The surface covered by the binder was a largely helical face of HSE1, a class E vacuolar protein-sorting machinery protein from the Fusarium solani species complex. Aromatic and aliphatic side chains lay among several charged ones, with loops adjoining the helices. The binder was an antibody Fv. All structures and binding outcomes described here came from computation, not experiment.

Target sequence: MFRASAAGPYDDVVIKATDESFTSEDWGAIIEVCDKVSGDQNGPKEAVQSIIRRLAHRNANVQLYTLEVRFACCLYVSSTNSHIARPCACAKLR

Starting design: VH: QVQLQESGPGLVKPSQTLSLTCSFSGFSFSISSMMLGWIRQPSGKGLEWLAYIISKDRAFYNPSLKSRLTISKDTSKNQVSLKITSVTAADTAVYFCARTRLKGAGYWGQGTLVTVSS VL: DIQMTQSTSSLSASVGDRVTITCRASQRIDDSLAWYQQKPGKAVKLLIYYASNLQSGVPSRFSGSGSGTDYTLTISSLQQEDFATYFCQQRYYFPTTFGQGTKLEIK

Predicted starting complex, target first:
């Protein structure tokens, strides 16, 4: 596990979008993450940190959902604001 | 059973607008985890992603073509459409509709050839 | 944009052979890679997602491996129905991009 205990401004919305009780991805929750991230000048940088922290979760489905959040945020940032675009980095899913 | 079927004009003259339609069945596009998208393949060449649309009417475009592309949906007809304006010979390709979940494109149509020629 | 290179455009093999198809990304893509099979007259089929995960309904003779920039698709015992063109796709950077394809021809 990479990082488990630090908190950031997007942790709660990422956790909400990656709940381990989900049986499939929730685009409503994923879009909420993307909207909040793209509405903040530091959003993409902070979102990367929240995604990395969430990937430390033990549950394989949570890890998969978190990679889906990363993909959606990268699409969103690339389509709406290119001057702050930095691809979100993800740990390997396994 | 999930099915996707592309339809298009076959032949389009340069400078015109290319319009494509993807008719789908066997699933509800209102499911929150799905995107529908367009991918093209020029003859003997690799695949190029064009656009995605999701159930909340959010559209995503390849930046290299963004000014010429419009993707839209008509949920009542189970259709997704793509328009490409100001076409040239470089737009000649087989055009595929695909349903993708965020891990990859699990279902594809068989493709429709569009030729741009005078 | 990230270029995906499949160094072999065409490969000939016999039924029963072990076949390996390679794909190289121009930058690290951290296993965000999919493999697809394309046959004439058939819909394209997803085989592998996130570099090594087998898609439901895909025969177990298919496997994916690799990391960083270098990825492979392996068919452990080639079957007649595996005659097709194979493409990789990176899904780490936007826009998502594909390799140019490797056509597998059965002798």
């Amino acid at each position: 596990m990479f990082r488990a205990s630090a908190a950031g401004p997007y942790d709660d919305v990422v956790i909400k979008a990656t709940d381990e009780s989900f049986t499939s991805e929730d685009w409503g929750a994923i879009i909420e993450v993307c909207d909040k991230v793209s509405g903040d000048q530091n959003g993409p940088k902070e979102a990367v940190q929240s995604i990395i922290r969430r990937l430390a979760h033990r549950n394989a489905n949570v890890q998969l959902y978190t990679l889906e959040v990363r993909f959606a945020c990268c699409l969103y940032v690339s389509s709406t604001n290119s001057h702050i675009a930095r691809p979100c980095a993800c740990a390997k899913l396994r | 059973q999930v099915q996707l079927q592309e339809s298009g004009p076959g032949l389009v003259k340069p400078s015109q607008t290319l319009s494509l339609t993807c008719s789908f069945s066997g699933f509800s596009f209102s499911i929150s985890s799905m995107m529908l998208g367009w991918i093209r393949q020029p003859s003997g060449k690799g695949l190029e992603w064009l656009a995605y649309i999701i159930s909340k009417d959010r559209a995503f475009y390849n930046p290299s073509l963004k000014s010429r592309l419009t993707i839209s949906k008509d949920t009542s007809k189970n259709q997704v459409s793509l328009k490409i304006t100001s076409v040239t010979a470089a737009d000649t390709a087989v055009y595929f509709c695909a349903r993708t979940r965020l891990k990859g494109a699990g279902y594809w149509g068989q493709g429709t050839l569009v030729t741009v020629s005078s | 944009d990230i270029q995906m290179t499949q160094s072999t455009s065409s490969l000939s093999a016999s039924v029963g052979d072990r076949v390996t198809i390679t794909c190289r990304a121009s930058q690290r893509i951290d296993d965000s890679l999919a493999w697809y099979q394309q046959k004439p007259g058939k819909a394209v089929k997803l085989l592998i997602y996130y570099a090594s995960n087998l898609q439901s309904g895909v025969p177990s003779r298919f496997s994916g491996s690799g990391s960083g920039t270098d990825y492979t698709l392996t068919i452990s015992s080639l079957q007649q129905e595996d005659f097709a063109t194979y493409f990789c796709q990176q899904r780490y950077y936007f826009p998502t991009t594909f390799g140019q394809g490797t056509k597998l021809e059965i002798k």

Residues were numbered sequentially along each chain, not by an antibody scheme. Binder residues carry the prefix VH or VL, and unprefixed residues belong to the target. At the outset, CDR-H1 lay against Glu25 and Trp27, CDR-H2 covered Ile31, Asp35, Phe71, Leu75 and Tyr76, and CDR-H3 met Glu25 and Glu68. The VL loops followed the target from Leu64 to Ser78 and reached Lys92 and Leu93. Each variant was built on the running best, initially this design.

With VL Asp31Ser + VL Arg91Leu, the predicted affinity for the target stayed about where it was, and the starting design was retained. Serine gave up the CDR-L1 salt bridge to Lys92, while leucine in CDR-L3 rested against Phe71 as arginine had. VH Tyr52 also lost contact with Phe71 and Leu75. The salt bridge appeared dispensable, at least in this combination.

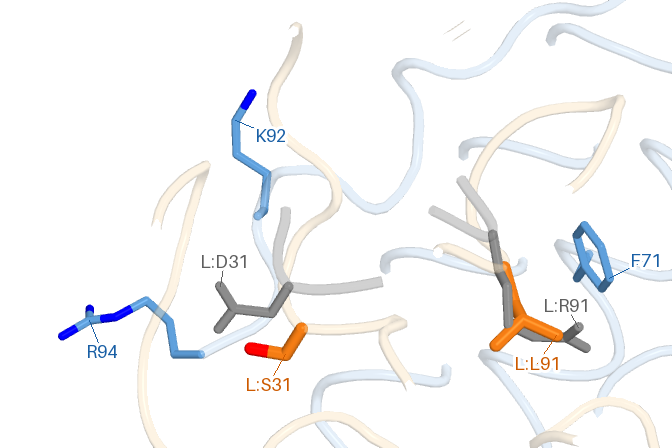
VL Asp31Ser and VL Arg91Leu near Phe71, Lys92 and Arg94, with old side chains in gray, new ones in orange and target residues in blue. Throughout, dashed lines are the polar contacts of just the one model drawn; the text follows the consensus of the predictions, so the two can differ.

Given VH Tyr52Ser + VH Arg58Lys, the variant was expected to fall short of the running best in binding. In CDR-H2, the tyrosine had covered Phe71 and Leu75, and the arginine had formed a salt bridge with Asp35 and a hydrogen bond with Tyr76. The variant could not be placed reliably on the target. Serine lacks the ring, and lysine keeps the charge without the flat guanidinium group, so either could have been responsible.

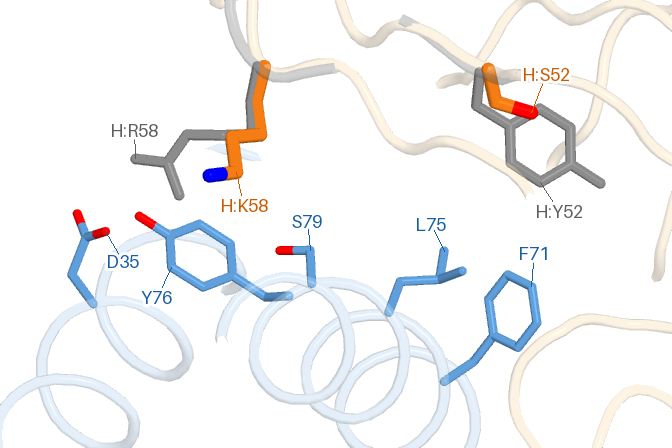
VH Tyr52Ser and VH Arg58Lys with Asp35, Phe71, Leu75, Tyr76 and Ser79.

The VH Arg58Phe + VL Tyr93Met variant showed reduced predicted binding, and its position on the target was uncertain. VL Tyr93, in CDR-L3, had made no stable contact. Suspicion therefore fell on phenylalanine's inability to pair with Asp35, although the two replacements were not separated.

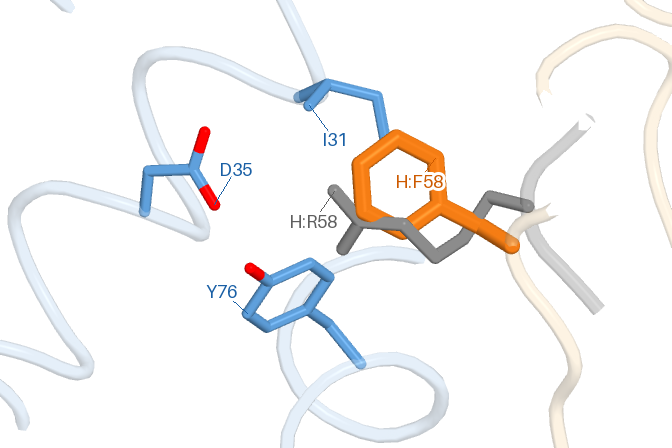
VH Arg58Phe with Ile31, Asp35 and Tyr76.

With VH Ser33Asn + VL Tyr92Phe in place, modelled binding rose, and this variant became the running best. In CDR-H1, asparagine kept the backbone hydrogen bond to Trp27 and leaned on that residue instead of Glu25. In CDR-L3, phenylalanine preserved both the packing and the backbone hydrogen bond with Arg70. The binder shifted, losing the bonds from VH Arg58 to Asp35 and Tyr76 and the salt bridge from VL Asp31 to Lys92. Packing against the broad tryptophan ring may have helped, but neither replacement could be credited alone.

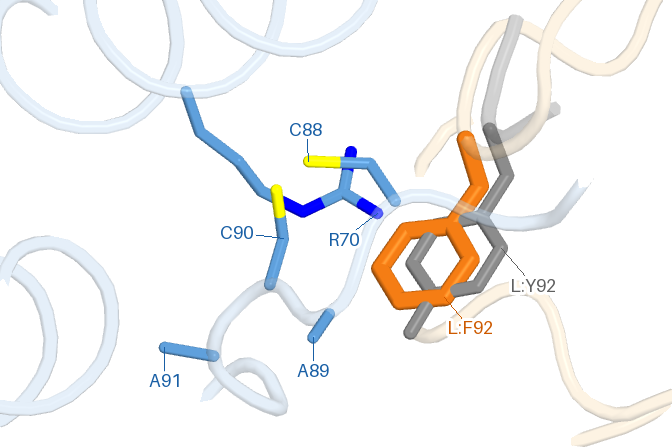
VL Tyr92Phe with Arg70 and the loop from Cys88 to Ala91.

Taken as a whole, the VH Leu102Arg + VL Phe92Tyr variant was predicted to bind far less tightly than the running best. The CDR-H3 leucine had lain against Glu68 and made a backbone hydrogen bond to it, while the VL replacement restored the original tyrosine beside Arg70. No dependable binding mode emerged. Although arginine complements glutamate in charge, its long side chain may not have fitted.

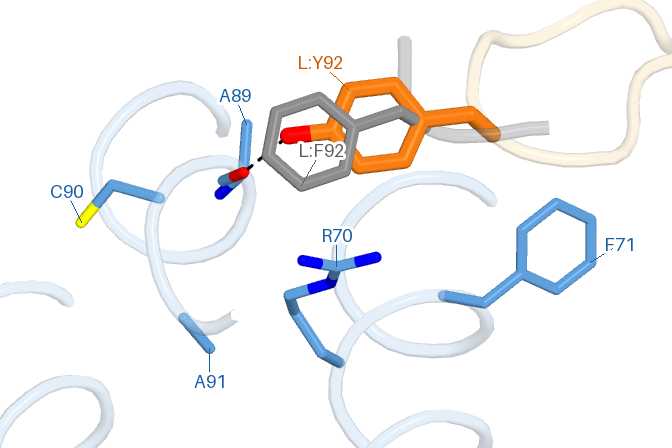
VL Phe92Tyr with Arg70, Phe71 and Ala89 to Ala91.

With VH Leu102Ser + VL Phe92Tyr, the computed affinity rose, and both replacements were carried forward. Serine retained the contacts with Glu68, added another hydrogen bond to it and touched Phe71, while the tyrosine held Arg70 as phenylalanine had. The binder shifted again, and VL Phe94 gained Phe71 and Cys74. This variant differed from the preceding one only at VH position 102, suggesting that a small hydrogen-bond donor suited that site much better than a long cation.

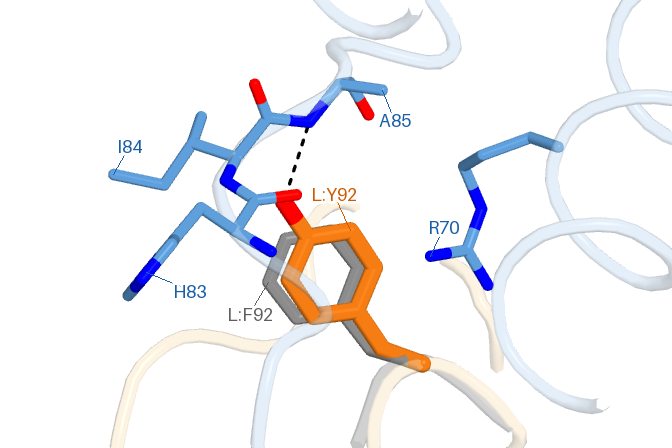
VL Phe92Tyr with Arg70 and His83 to Ala85, the old binder superimposed on the new pose.

Given VH Phe29Gln, the variant was expected to surpass the running best in binding, and it took over that role. The CDR-H1 phenylalanine had no persistent target contact, and glutamine only grazed Ser24. However, VH Asn33 gained hydrogen bonds to the backbone of Glu25 and Trp27, and VH Arg58 settled against Ile31. The benefit was probably indirect, perhaps through better seating of the loop.

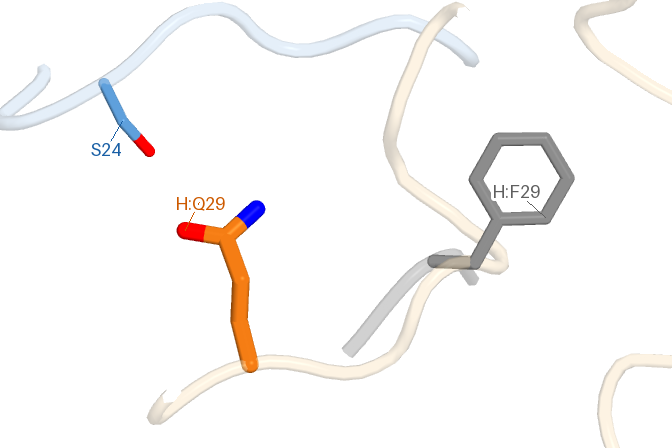
VH Phe29Gln with Ser24, the old binder superimposed on the new pose.

The VL Tyr49Pro variant showed reduced modelled binding and was set aside. This framework tyrosine had rested on Leu93, which proline did not reach. VH Ser102 gained Leu67, but VL Tyr92 lost Arg70 and VL Phe94 lost Phe71. Besides removing a ring, proline may have distorted the backbone leading into CDR-L2.

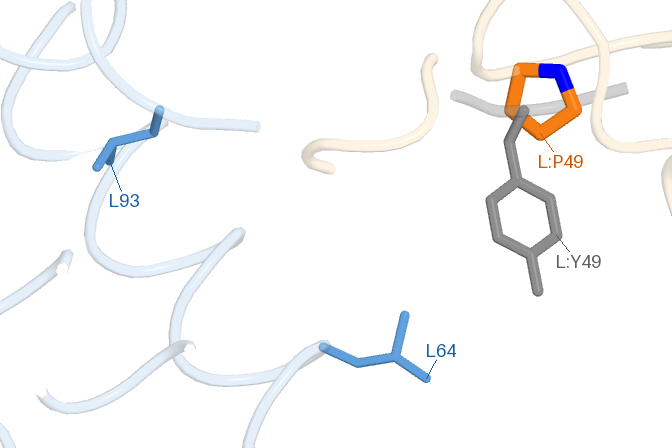
VL Tyr49Pro with Leu64 and Leu93.

With VH Phe60Leu + VL Asn53Val in place, predicted binding fell sharply. Leucine in CDR-H2 kept Leu75 and Tyr76 but no longer reached Ser79, and valine in CDR-L2 lost a marginal contact with Leu93. Elsewhere, VH Met35 lost Phe71, VH Tyr52 lost Leu75, and VL Tyr92 lost its hydrogen bond to Arg70. Modest local changes seemed to have loosened the wider interface.

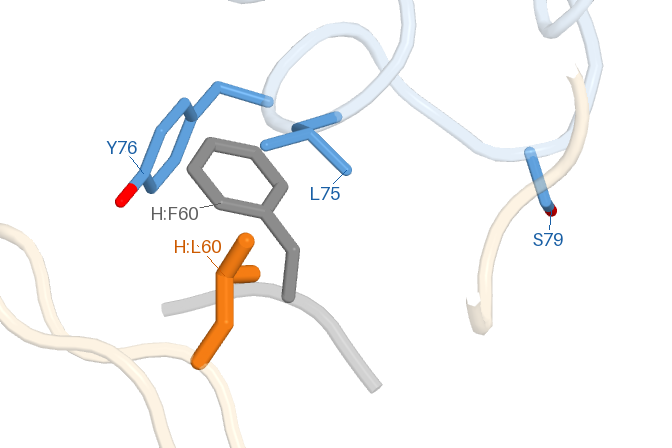
VH Phe60Leu with Leu75, Tyr76 and Ser79.

Taken together, VH Arg99Tyr + VH Arg101Pro were predicted to make binding much weaker than in the running best. Both CDR-H3 arginines had formed salt bridges with Glu25. Tyrosine made no lasting contact, and proline merely brushed Glu25 and Glu68. Leaving the carboxylate without either positive partner was the likely cause, though proline might also have reshaped the loop.

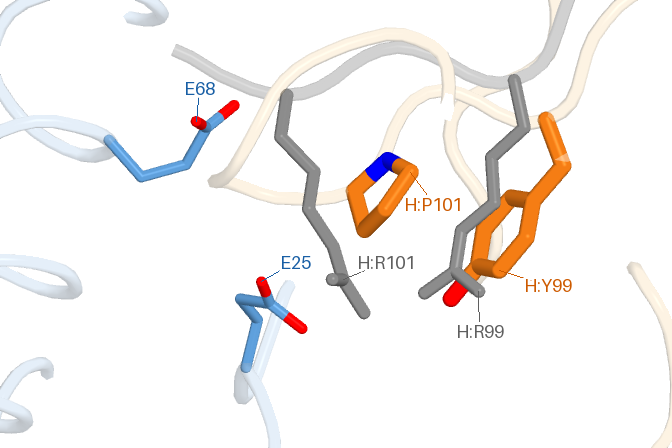
VH Arg99Tyr and VH Arg101Pro with Glu25 and Glu68.

With VL Tyr49Ile + VL Tyr92Phe, the computed affinity fell. Isoleucine, like proline before it, failed to engage Leu93, and phenylalanine kept Arg70 but lost Pro87. Because VL Phe92 had earlier been part of an improved variant, the missing framework ring was the more plausible explanation, although the binder had shifted since then.

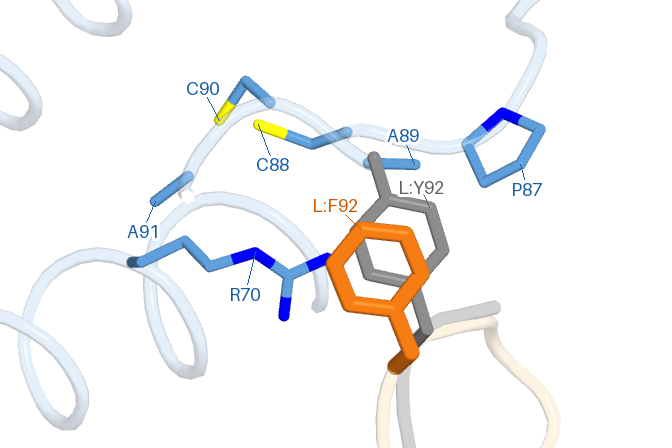
VL Tyr92Phe with Arg70 and the loop from Pro87 to Ala91.

Given VH Met34Phe + VH Tyr52Met, the variant was expected to fall far short of the running best in binding. The CDR-H1 position only skimmed Trp27 with either side chain, and the new methionine met Phe71 and Leu75 as tyrosine had. VH Ser102 gained Leu67, while VL Phe94 lost Phe71 and Cys74. A flexible chain may have supported this hydrophobic cluster less well than a ring, but the direct contacts did not explain so large a loss.

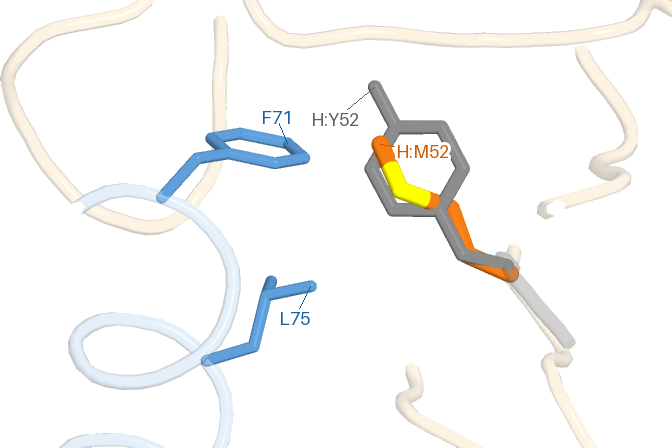
VH Tyr52Met with Phe71 and Leu75.

The VL Phe94Leu variant showed weaker predicted binding. The CDR-L3 ring had spanned Phe71, Cys74, Leu75 and Ser78, whereas leucine reached only the last two, and VL Tyr92 came away from Arg70. Hydrophobicity alone seemed insufficient to cover these successive helical turns.

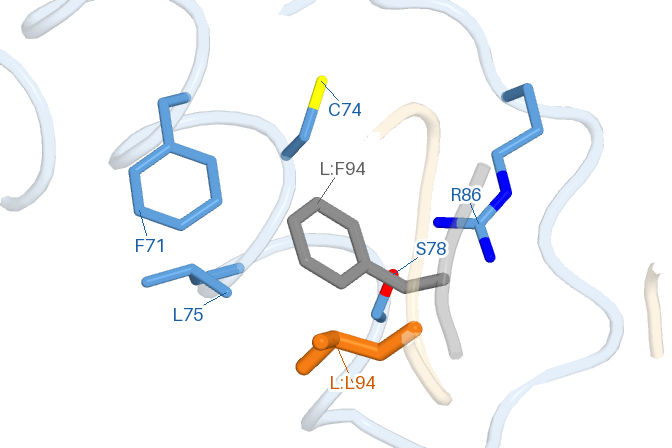
VL Phe94Leu with Phe71, Cys74, Leu75, Ser78 and Arg86.

With VL Tyr93Phe in place, modelled binding stayed roughly level, and the replacement was not kept. Neither ring engaged the target consistently, so the hydroxyl presumably contributed little, even between two contacting residues of CDR-L3.

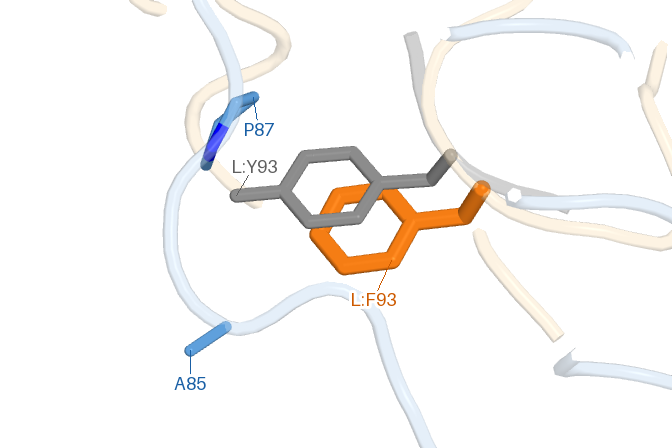
VL Tyr93Phe with Ala85 and Pro87.

Taken as a pair, VH Ile54Lys + VL Asp30Lys were expected to weaken binding greatly. The CDR-H2 isoleucine had nestled against Trp27 and Ile31, while the CDR-L1 aspartate lightly touched Cys90, Ala91 and Lys92. The new complex could not be modelled with confidence. Placing a charge on a hydrophobic patch, or a second lysine near Lys92, could each have been costly.

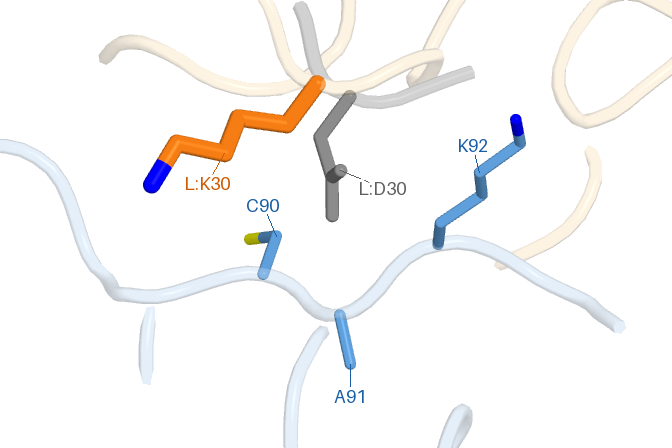
VL Asp30Lys with Cys90, Ala91 and Lys92.

With VH Tyr52Arg, the predicted affinity dropped steeply. Arginine kept Leu75 but lost Phe71. In addition, VH Arg58 left Ile31, VL Tyr50 left Leu93, and the hydrogen bond from VL Tyr92 to Arg70 disappeared. A charged group was probably poorly accommodated on this nonpolar surface, and the serine and methionine variants were also consistent with a preference for a ring.

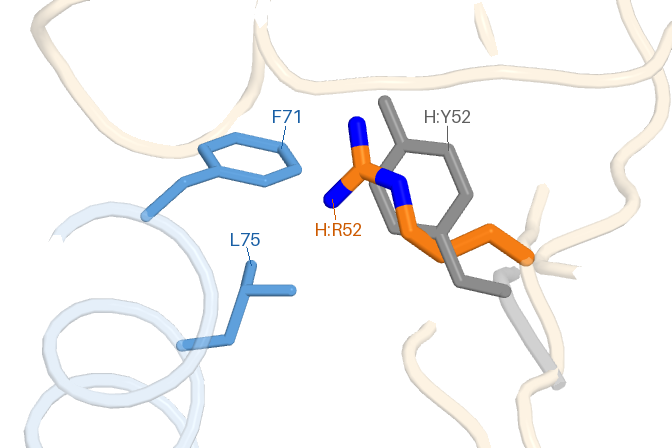
VH Tyr52Arg with Phe71 and Leu75.

The best design overall carried VH Phe29Gln + VH Ser33Asn + VH Leu102Ser, with VL back at its starting sequence. It was predicted to bind far better than the starting design, through a confidently modelled interface.

Final design: VH: QVQLQESGPGLVKPSQTLSLTCSFSGFSQSISNMMLGWIRQPSGKGLEWLAYIISKDRAFYNPSLKSRLTISKDTSKNQVSLKITSVTAADTAVYFCARTRSKGAGYWGQGTLVTVSS VL: DIQMTQSTSSLSASVGDRVTITCRASQRIDDSLAWYQQKPGKAVKLLIYYASNLQSGVPSRFSGSGSGTDYTLTISSLQQEDFATYFCQQRYYFPTTFGQGTKLEIK

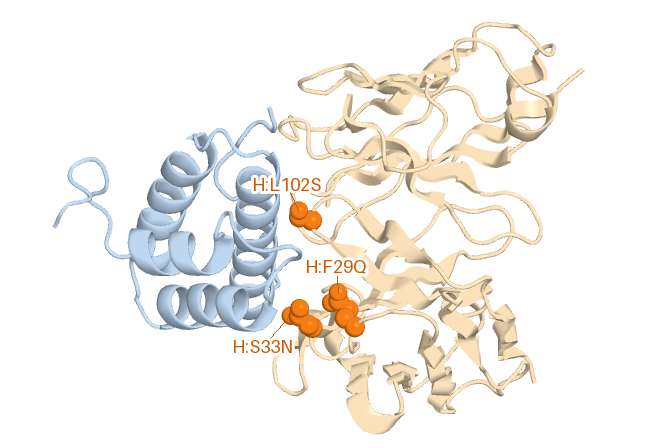
The final complex, with the target in pale blue, the binder in pale orange and side chains differing from the start as orange spheres.

The predictions favored a binder that covered the helical patch around Phe71 and Leu75 with aromatic rings at VH positions 52 and 60 and VL position 94. Around this core, they favored hydrophobic VH Ile54 against Trp27 and Ile31, VL Tyr49 against Leu93, and an aromatic residue at VL position 92 with its backbone hydrogen bond to Arg70. The acidic residues were best met by VH Arg58 at Asp35, VH Arg99 and VH Arg101 at Glu25, and the small, polar VH Ser102 at Glu68. In CDR-H1, polar VH Gln29 and VH Asn33 suited the stretch from Ser24 to Trp27. Several of these preferences rested on paired replacements and remained tentative. The predictions argued against replacing the core rings with smaller or flexible side chains, putting charge on the hydrophobic patches, introducing proline at contacting positions, and choosing arginine at VH position 102 merely because a glutamate lay nearby.